# Nanobody substitutions against the putative ribosomal protein YlxQ

Target, putative ribosomal protein YlxQ from Erysipelotrichales: MSNFLNTLGLASRARKIVTGETLINKIRSNEVHFVIIATDASDNTKKKLTDKCTSYNVDYIITSNIDELSKAVGKNNRVALGIQDAGFAKNLKEKIGG

Starting nanobody (numbered sequentially, as is the target): QVQLVETGGGLVQPGGSLRLSCTASGFTVEDFAMTWYRQAPGKQRELVAVIFGFSGYTNYTDSVRGRFTISRDNTKNMVYLQMNSLKPEDTAVYYCNVHPGSSWGQGTQVTVSS

Backbone model:
Amino acid sequence: MSNFLNTLGLASRARKIVTGETLINKIRSNEVHFVIIATDASDNTKKKLTDKCTSYNVDYIITSNIDELSKAVGKNNRVALGIQDAGFAKNLKEKIGG
Amino acid sequence: QVQLVETGGGLVQPGGSLRLSCTASGFTVEDFAMTWYRQAPGKQRELVAVIFGFSGYTNYTDSVRGRFTISRDNTKNMVYLQMNSLKPEDTAVYYCNVHPGSSWGQGTQVTVSS
Repeated sequence: MSNFLNTLGLASRARKIVTGETLINKIRSNEVHFVIIATDASDNTKKKLTDKCTSYNVDYIITSNIDELSKAVGKNNRVALGIQDAGFAKNLKEKIGG
Repeated sequence: QVQLVETGGGLVQPGGSLRLSCTASGFTVEDFAMTWYRQAPGKQRELVAVIFGFSGYTNYTDSVRGRFTISRDNTKNMVYLQMNSLKPEDTAVYYCNVHPGSSWGQGTQVTVSS
């Protein structure tokens, strides 16, 4: 998982991460290629995001946790991250599981 | 209600093959990331393989890469794990899951022994 989290950090430095209140809007506008949802996000957050990803044909995964995701992108309390770049999205999917 | 039933486990010699099946009900497998996990005695569950719902992209943990293949049959609402070149360290209970950290099924036992 460390290569995965390092790649999240690179994507954040490249300004290719969306999070917070704008994430849903960016999913709706086809600006998000992959969504990562923390395992310890609330059930309401998980349902809302997975429904939107499914409706707008965006791959997602529930993995890691809020603390790890937040630290990887240099922020606090990030329950979910949207990847705004197809290349980073592909690289992150390649690093799931090892 | 969401249900996941794993089958296909068994006893096999090193170098052998098994194909695990995961029958899903209550949801459509093609809409979600589907995963295989395994748990050896006294160890934590570890991710083995994932297939992403929309794209169909697959990935694997390093220890099984090149030996295991995850796939799905959307018409049967099933997910598979083809396991080739099995090793004693692959011995574990294997589980499929749609939301890791949610309810787990009974799993299916895979035992690789001489």

Every structure and binding outcome here is computed, not measured in an experiment.

## CDR2 and neighboring loops

Taken together, F54L and Y57F are predicted to disfavor binding, so the starting design stays as the template. Its CDR2 rests Phe54 against target Asn57 and Tyr57 against target Lys93 and Glu94. Both replacements are conservative, yet the variant cannot be placed reliably, leaving no new contacts to explain the loss.

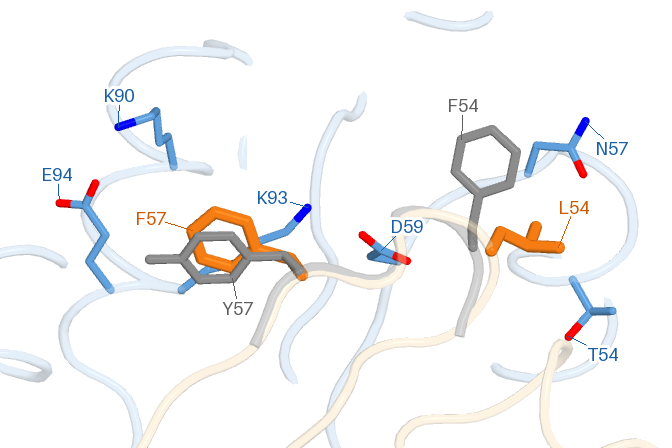
F54L and Y57F overlaid on the template's pose near target Asn57, Lys93 and Glu94, with old side chains gray, new ones orange and target residues blue. Only one of the repeated predictions is pictured each time, with dashes for its possible hydrogen bonds; a bond that most other predictions lack is treated as absent in the text.

S55H with N59K is computed to be unfavorable for binding. Binder Ser55 hydrogen-bonds to target Asp59 through both backbone and side chain, while binder Asn59 only grazes target Glu94. Lysine might seem a good partner for that glutamate, but the pair yields no dependable pose.

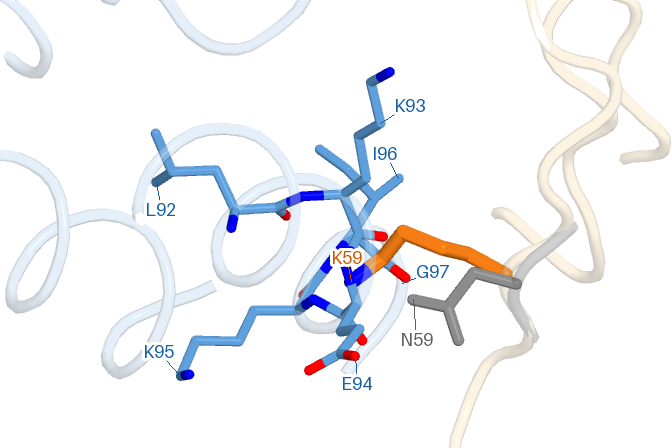
N59K overlaid on the template's pose beside target Lys93, Glu94 and Lys95.

Upon F54S and H99Y, the complex is predicted to form less readily. Serine removes the ring that meets target Asn57, and tyrosine enlarges a CDR3 residue that just brushes target Ile62. With the binding mode uncertain, neither can be singled out.

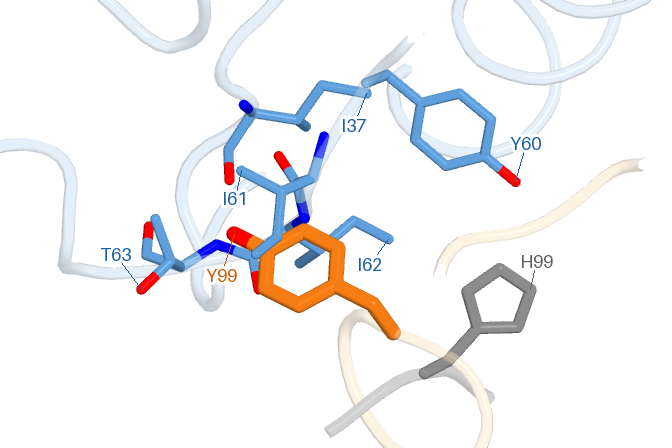
H99Y overlaid on the template's pose near target Tyr60, Ile61 and Ile62.

With G53N and S55Y, predicted binding goes down. Binder Gly53 has only a glancing contact with target Asp59, whereas Ser55 bonds to it. A bulky tyrosine may not fit where the small serine does, though the model settles on no arrangement that would show this.

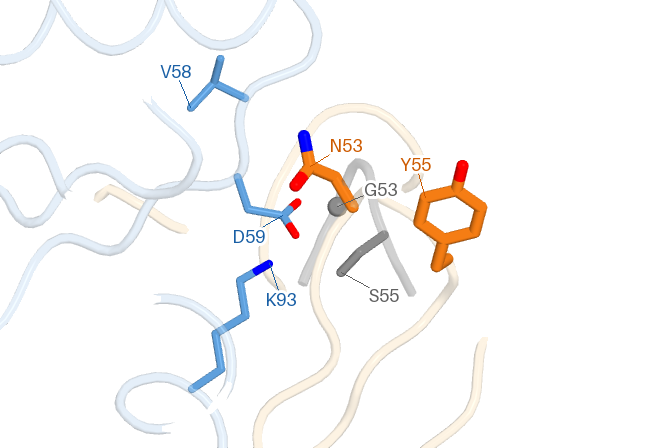
G53N and S55Y overlaid on the template's pose near target Val58, Asp59 and Lys93.

As a pair, V50Y and Y57R appear to disfavor binding in the model. Binder Val50 hardly reaches target Ile96, and the tyrosine replacing it is much larger. Arg57 could pair with target Glu94 but could also repel Lys93. No trustworthy pose emerges to decide the matter.

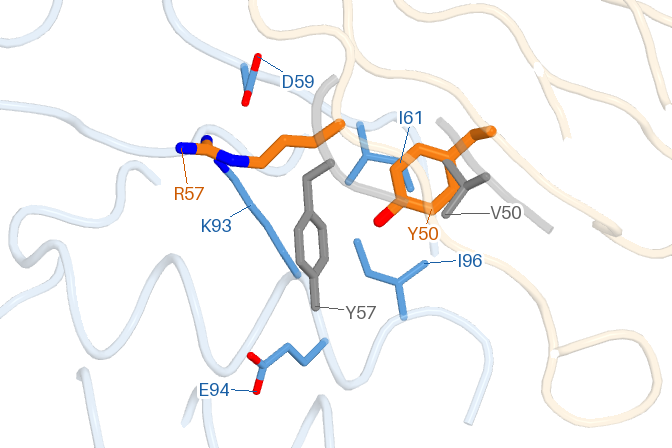
V50Y and Y57R near target Ile61, Lys93, Glu94 and Ile96.

S55H plus Y57R is predicted to be unfavorable, again without a well-defined complex. It gives up both the serine hydroxyl at target Asp59 and the ring beside Lys93 and Glu94. Each substitution has now lost in two pairings, which is suggestive but isolates neither.

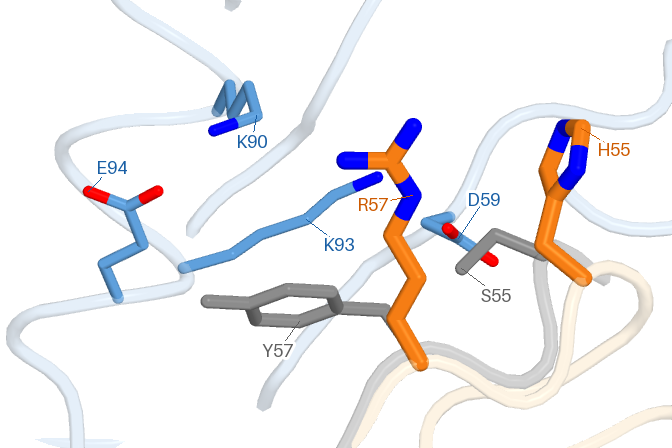
S55H and Y57R overlaid on the template's pose near target Asp59, Lys93 and Glu94.

After D31P and S55D, the modelled complex forms less readily and its geometry is unresolved. Binder Asp31, in CDR1, only skims target Tyr60, but proline would constrain the loop. Asp55 swaps a hydrogen-bond donor for a negative charge beside target Asp59, a plausible source of repulsion.

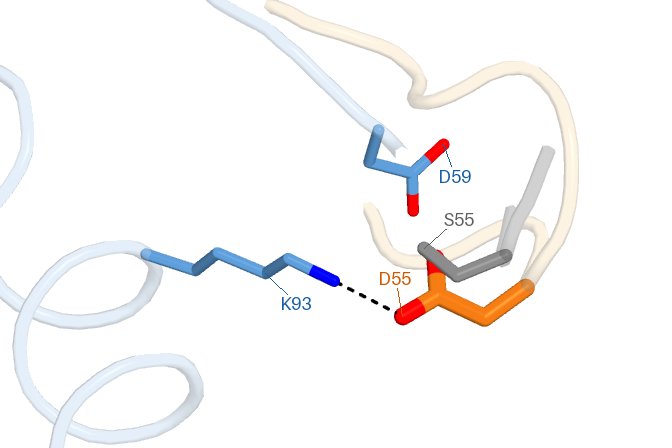
S55D near target Asp59 and Lys93.

What happens to predicted binding with F54T and S55E is that it drops. Threonine replaces the ring against target Asn57, and glutamate brings another acid toward target Asp59. No convincing pose results. Every replacement of binder Ser55 has lost, always with a partner, so its small hydroxyl looks worth keeping.

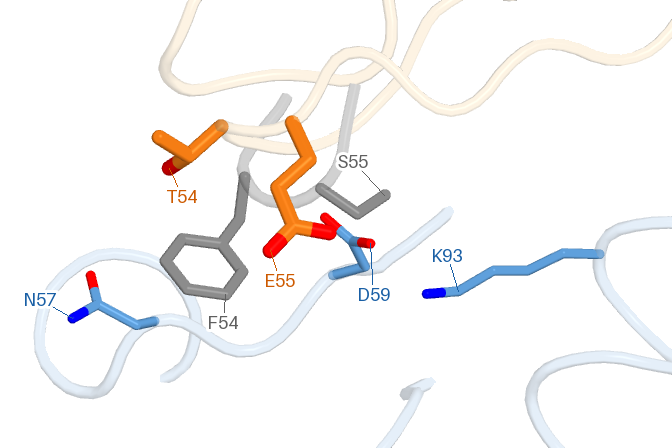
F54T and S55E overlaid on the template's pose near target Asn57, Asp59 and Lys93.

## CDR1, CDR2 and the target's strands

Together, A33E and Y57N are predicted to disfavor binding. Binder Ala33 has no stable contact, and glutamate would introduce a charge near target Tyr60 and Ile61, a fairly nonpolar spot. Asn57 gives up the binder's ring at target Lys93 and Glu94. The docking is too uncertain to assign blame.

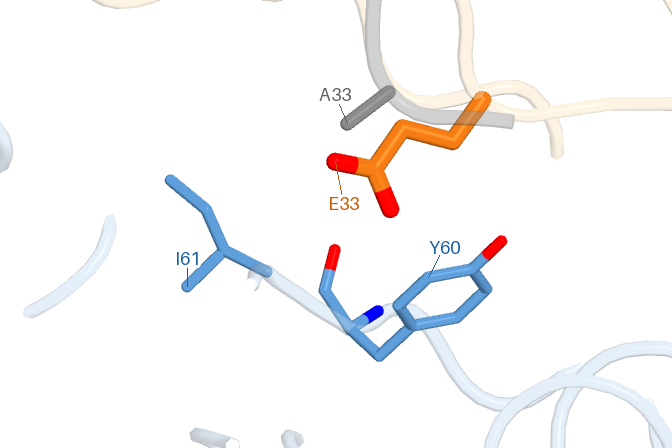
A33E near target Tyr60 and Ile61.

F52Q with F54R is unfavorable for computed binding, and no clear pose is found. Binder Phe52 nestles among target Phe34, Ile61, Lys93 and Ile96, a largely hydrophobic patch that probably suits glutamine poorly. Arginine simultaneously replaces the ring facing target Asn57.

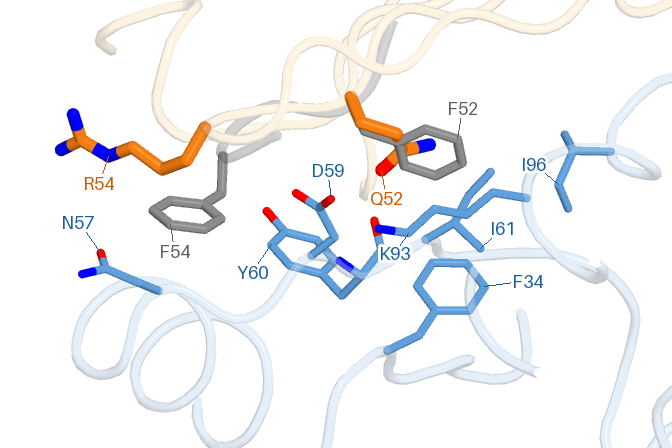
F52Q and F54R overlaid on the template's pose near target Phe34, Asn57, Ile61 and Ile96.

Upon F32Y and F52W, the complex is expected to form less readily. Binder Phe32 has no lasting contact to lose. Tryptophan keeps position 52 aromatic but may be too large for the patch around target Phe34 and Ile61, a guess that the ill-defined pose cannot confirm.

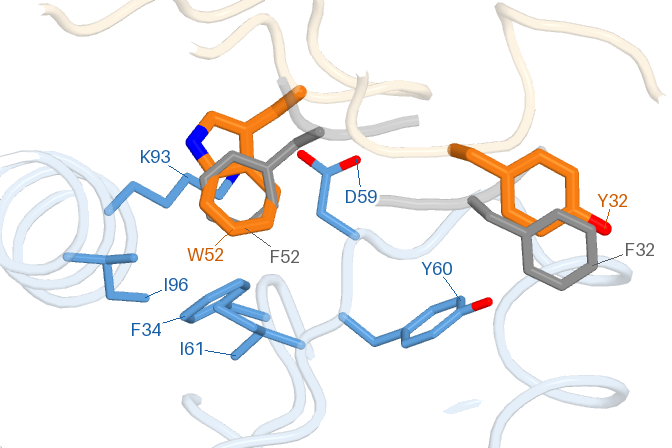
F32Y and F52W near target Phe34, Tyr60, Ile61 and Ile96.

With F32H and A33Y, predicted binding goes up sharply, and this variant becomes the template. Neither position held a steady contact before. Now binder His32 hydrogen-bonds to target Tyr60, while Tyr33 lies against Tyr60, Ile61 and Ile62 and hydrogen-bonds to the Ile62 backbone. Binder Asp31 also gains a backbone hydrogen bond to target Thr54.

Tyrosine plausibly suits this strand because its ring covers nonpolar surface while its hydroxyl can reach the main chain. The two substitutions arrive together, however, so they share the credit.

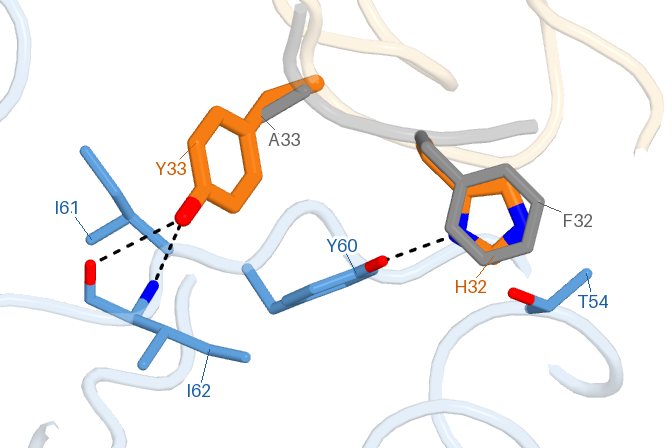
F32H and A33Y near target Thr54, Tyr60, Ile61 and Ile62.

Taken together, H32Y and F52D are predicted to disfavor binding strongly, and the pose becomes unreliable. The variant removes the histidine bonded to target Tyr60. It also puts a carboxylate where binder Phe52 meets target Phe34, Asp59, Ile61 and Lys93, and burying a charge beside hydrophobic residues and another acid is likely costly.

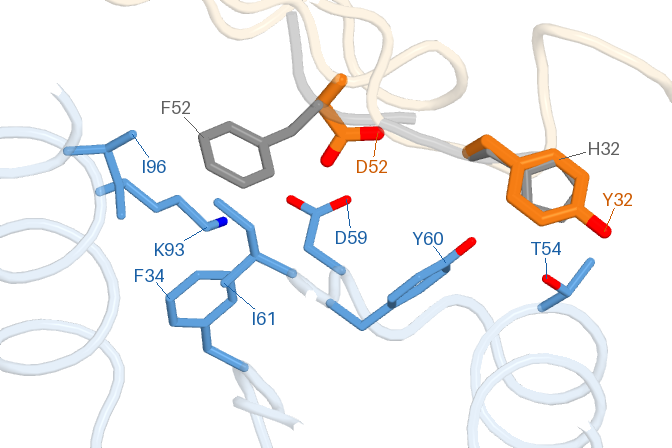
H32Y and F52D overlaid on the template's pose near target Phe34, Asp59, Tyr60 and Ile61.

## Around target Asn57, Asp59 and Lys93

G53N with Y57F is favorable for predicted binding and becomes the template. Where binder Gly53 only grazed target Asp59, Asn53 hydrogen-bonds to the backbone of Val58 and Tyr60 and leans on Tyr60. An amide, both donor and acceptor, suits exposed main chain. Binder Phe57 touches target Lys90, Lys93 and Glu94, where the template's tyrosine reached only Lys93.

Both substitutions appeared in losing variants earlier. Their different partners there, or the remodelled CDR1 here, may account for the reversal.

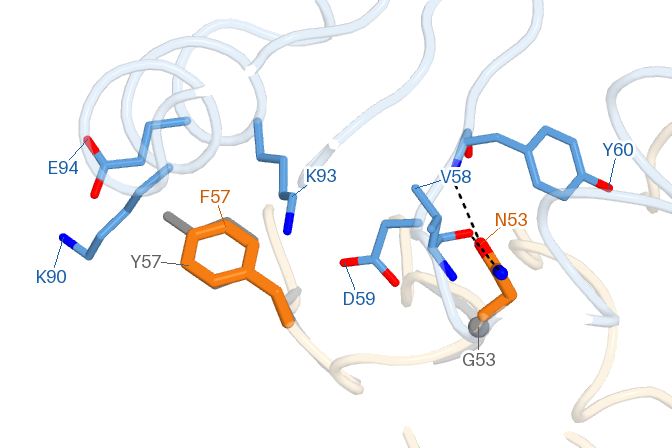
G53N and Y57F near target Val58, Tyr60, Lys90, Lys93 and Glu94.

Upon F54L and P100A, the modelled complex forms far less readily, so the template stands. Binder Leu54 keeps the contact with target Asn57 and the backbone hydrogen bond to Asp59, and adds Val58. Ala100 loses proline's faint touch on target Ile62. These contacts don't explain so large a drop, though losing proline's rigidity might loosen CDR3.

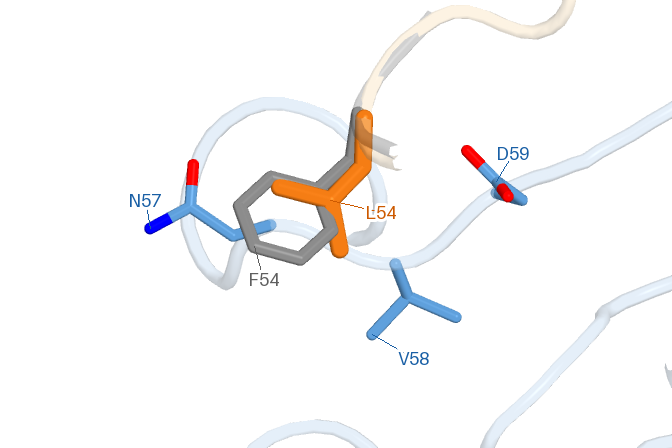
F54L near target Asn57, Val58 and Asp59.

With F57D and S102T, predicted binding goes up, and both carry forward into the template. Binder Asp57 gives up the ring's contacts with target Lys90 and Glu94 but stays against Lys93 and forms a salt bridge with it. Binder Asn59 now touches Lys93 too. The charge pair seems to outweigh having target Asp59, a like charge, close by. Position 102 has no steady contact before or after, so Asp57 is the likelier contributor, though it is not tested alone.

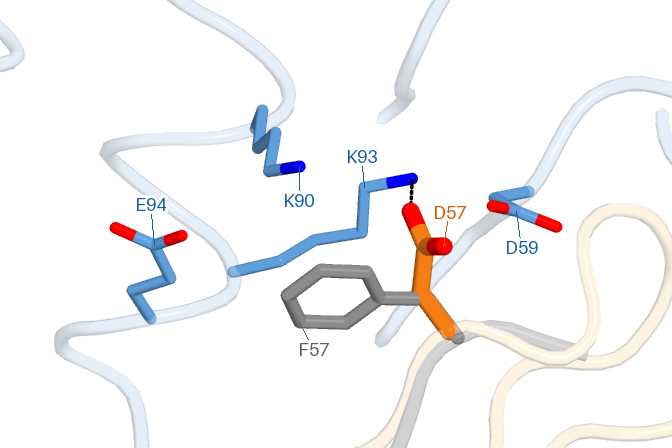
F57D near target Asp59, Lys90, Lys93 and Glu94.

Taken together, V29I and F54A appear to be binding-neutral in the model, and the template is unchanged. Binder position 29 makes no steady contact with either side chain. Ala54 still meets target Asn57, adds contacts with Val58 and Asp59, and retains the backbone hydrogen bond to Asp59. The ring therefore looks dispensable in this template, which cautions against blaming position 54 alone for the earlier losses.

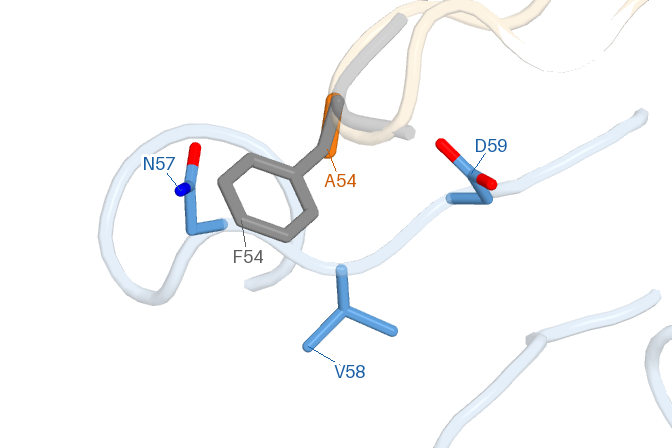
F54A near target Asn57, Val58 and Asp59.

## The whole interface

The best design carries F32H, A33Y, G53N, Y57D and S102T. It is predicted to bind far better than the start, with a confidently modelled interface.

Final nanobody: QVQLVETGGGLVQPGGSLRLSCTASGFTVEDHYMTWYRQAPGKQRELVAVIFNFSGDTNYTDSVRGRFTISRDNTKNMVYLQMNSLKPEDTAVYYCNVHPGTSWGQGTQVTVSS

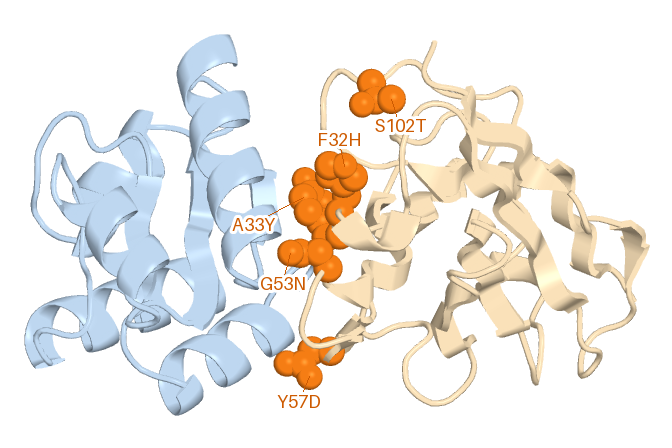
The final complex, with the target pale blue, the binder pale orange and side chains that differ from the start as orange spheres.

The predictions favor a binder that covers the target from Val58 to Ile62 and hydrogen-bonds to its backbone. In CDR1, that means histidine at 32 for target Tyr60 and tyrosine at 33 along the strand. In CDR2, it means an amide at 53 and a small hydroxyl at 55 for target Asp59, while position 54 seems to contribute mainly through its backbone. Binder His99 and Pro100 add contacts with target Ile62, and His99 also bonds to Tyr60.

Beside that stretch, the models favor phenylalanine at binder position 52 for target Phe34 and Ile61, and aspartate at 57 for target Lys93. Binder Asn59 bonds to the backbone of target Lys93, Glu94 and Ile96, and framework Leu47 rests against Ile96.

They argue against polar or larger residues at binder position 52, acidic or bulky ones at 55, arginine at 57, tyrosine at 32, and combining F54L with P100A. All of these warnings come from paired substitutions, so each individual residue remains a suspect, not a proven cause.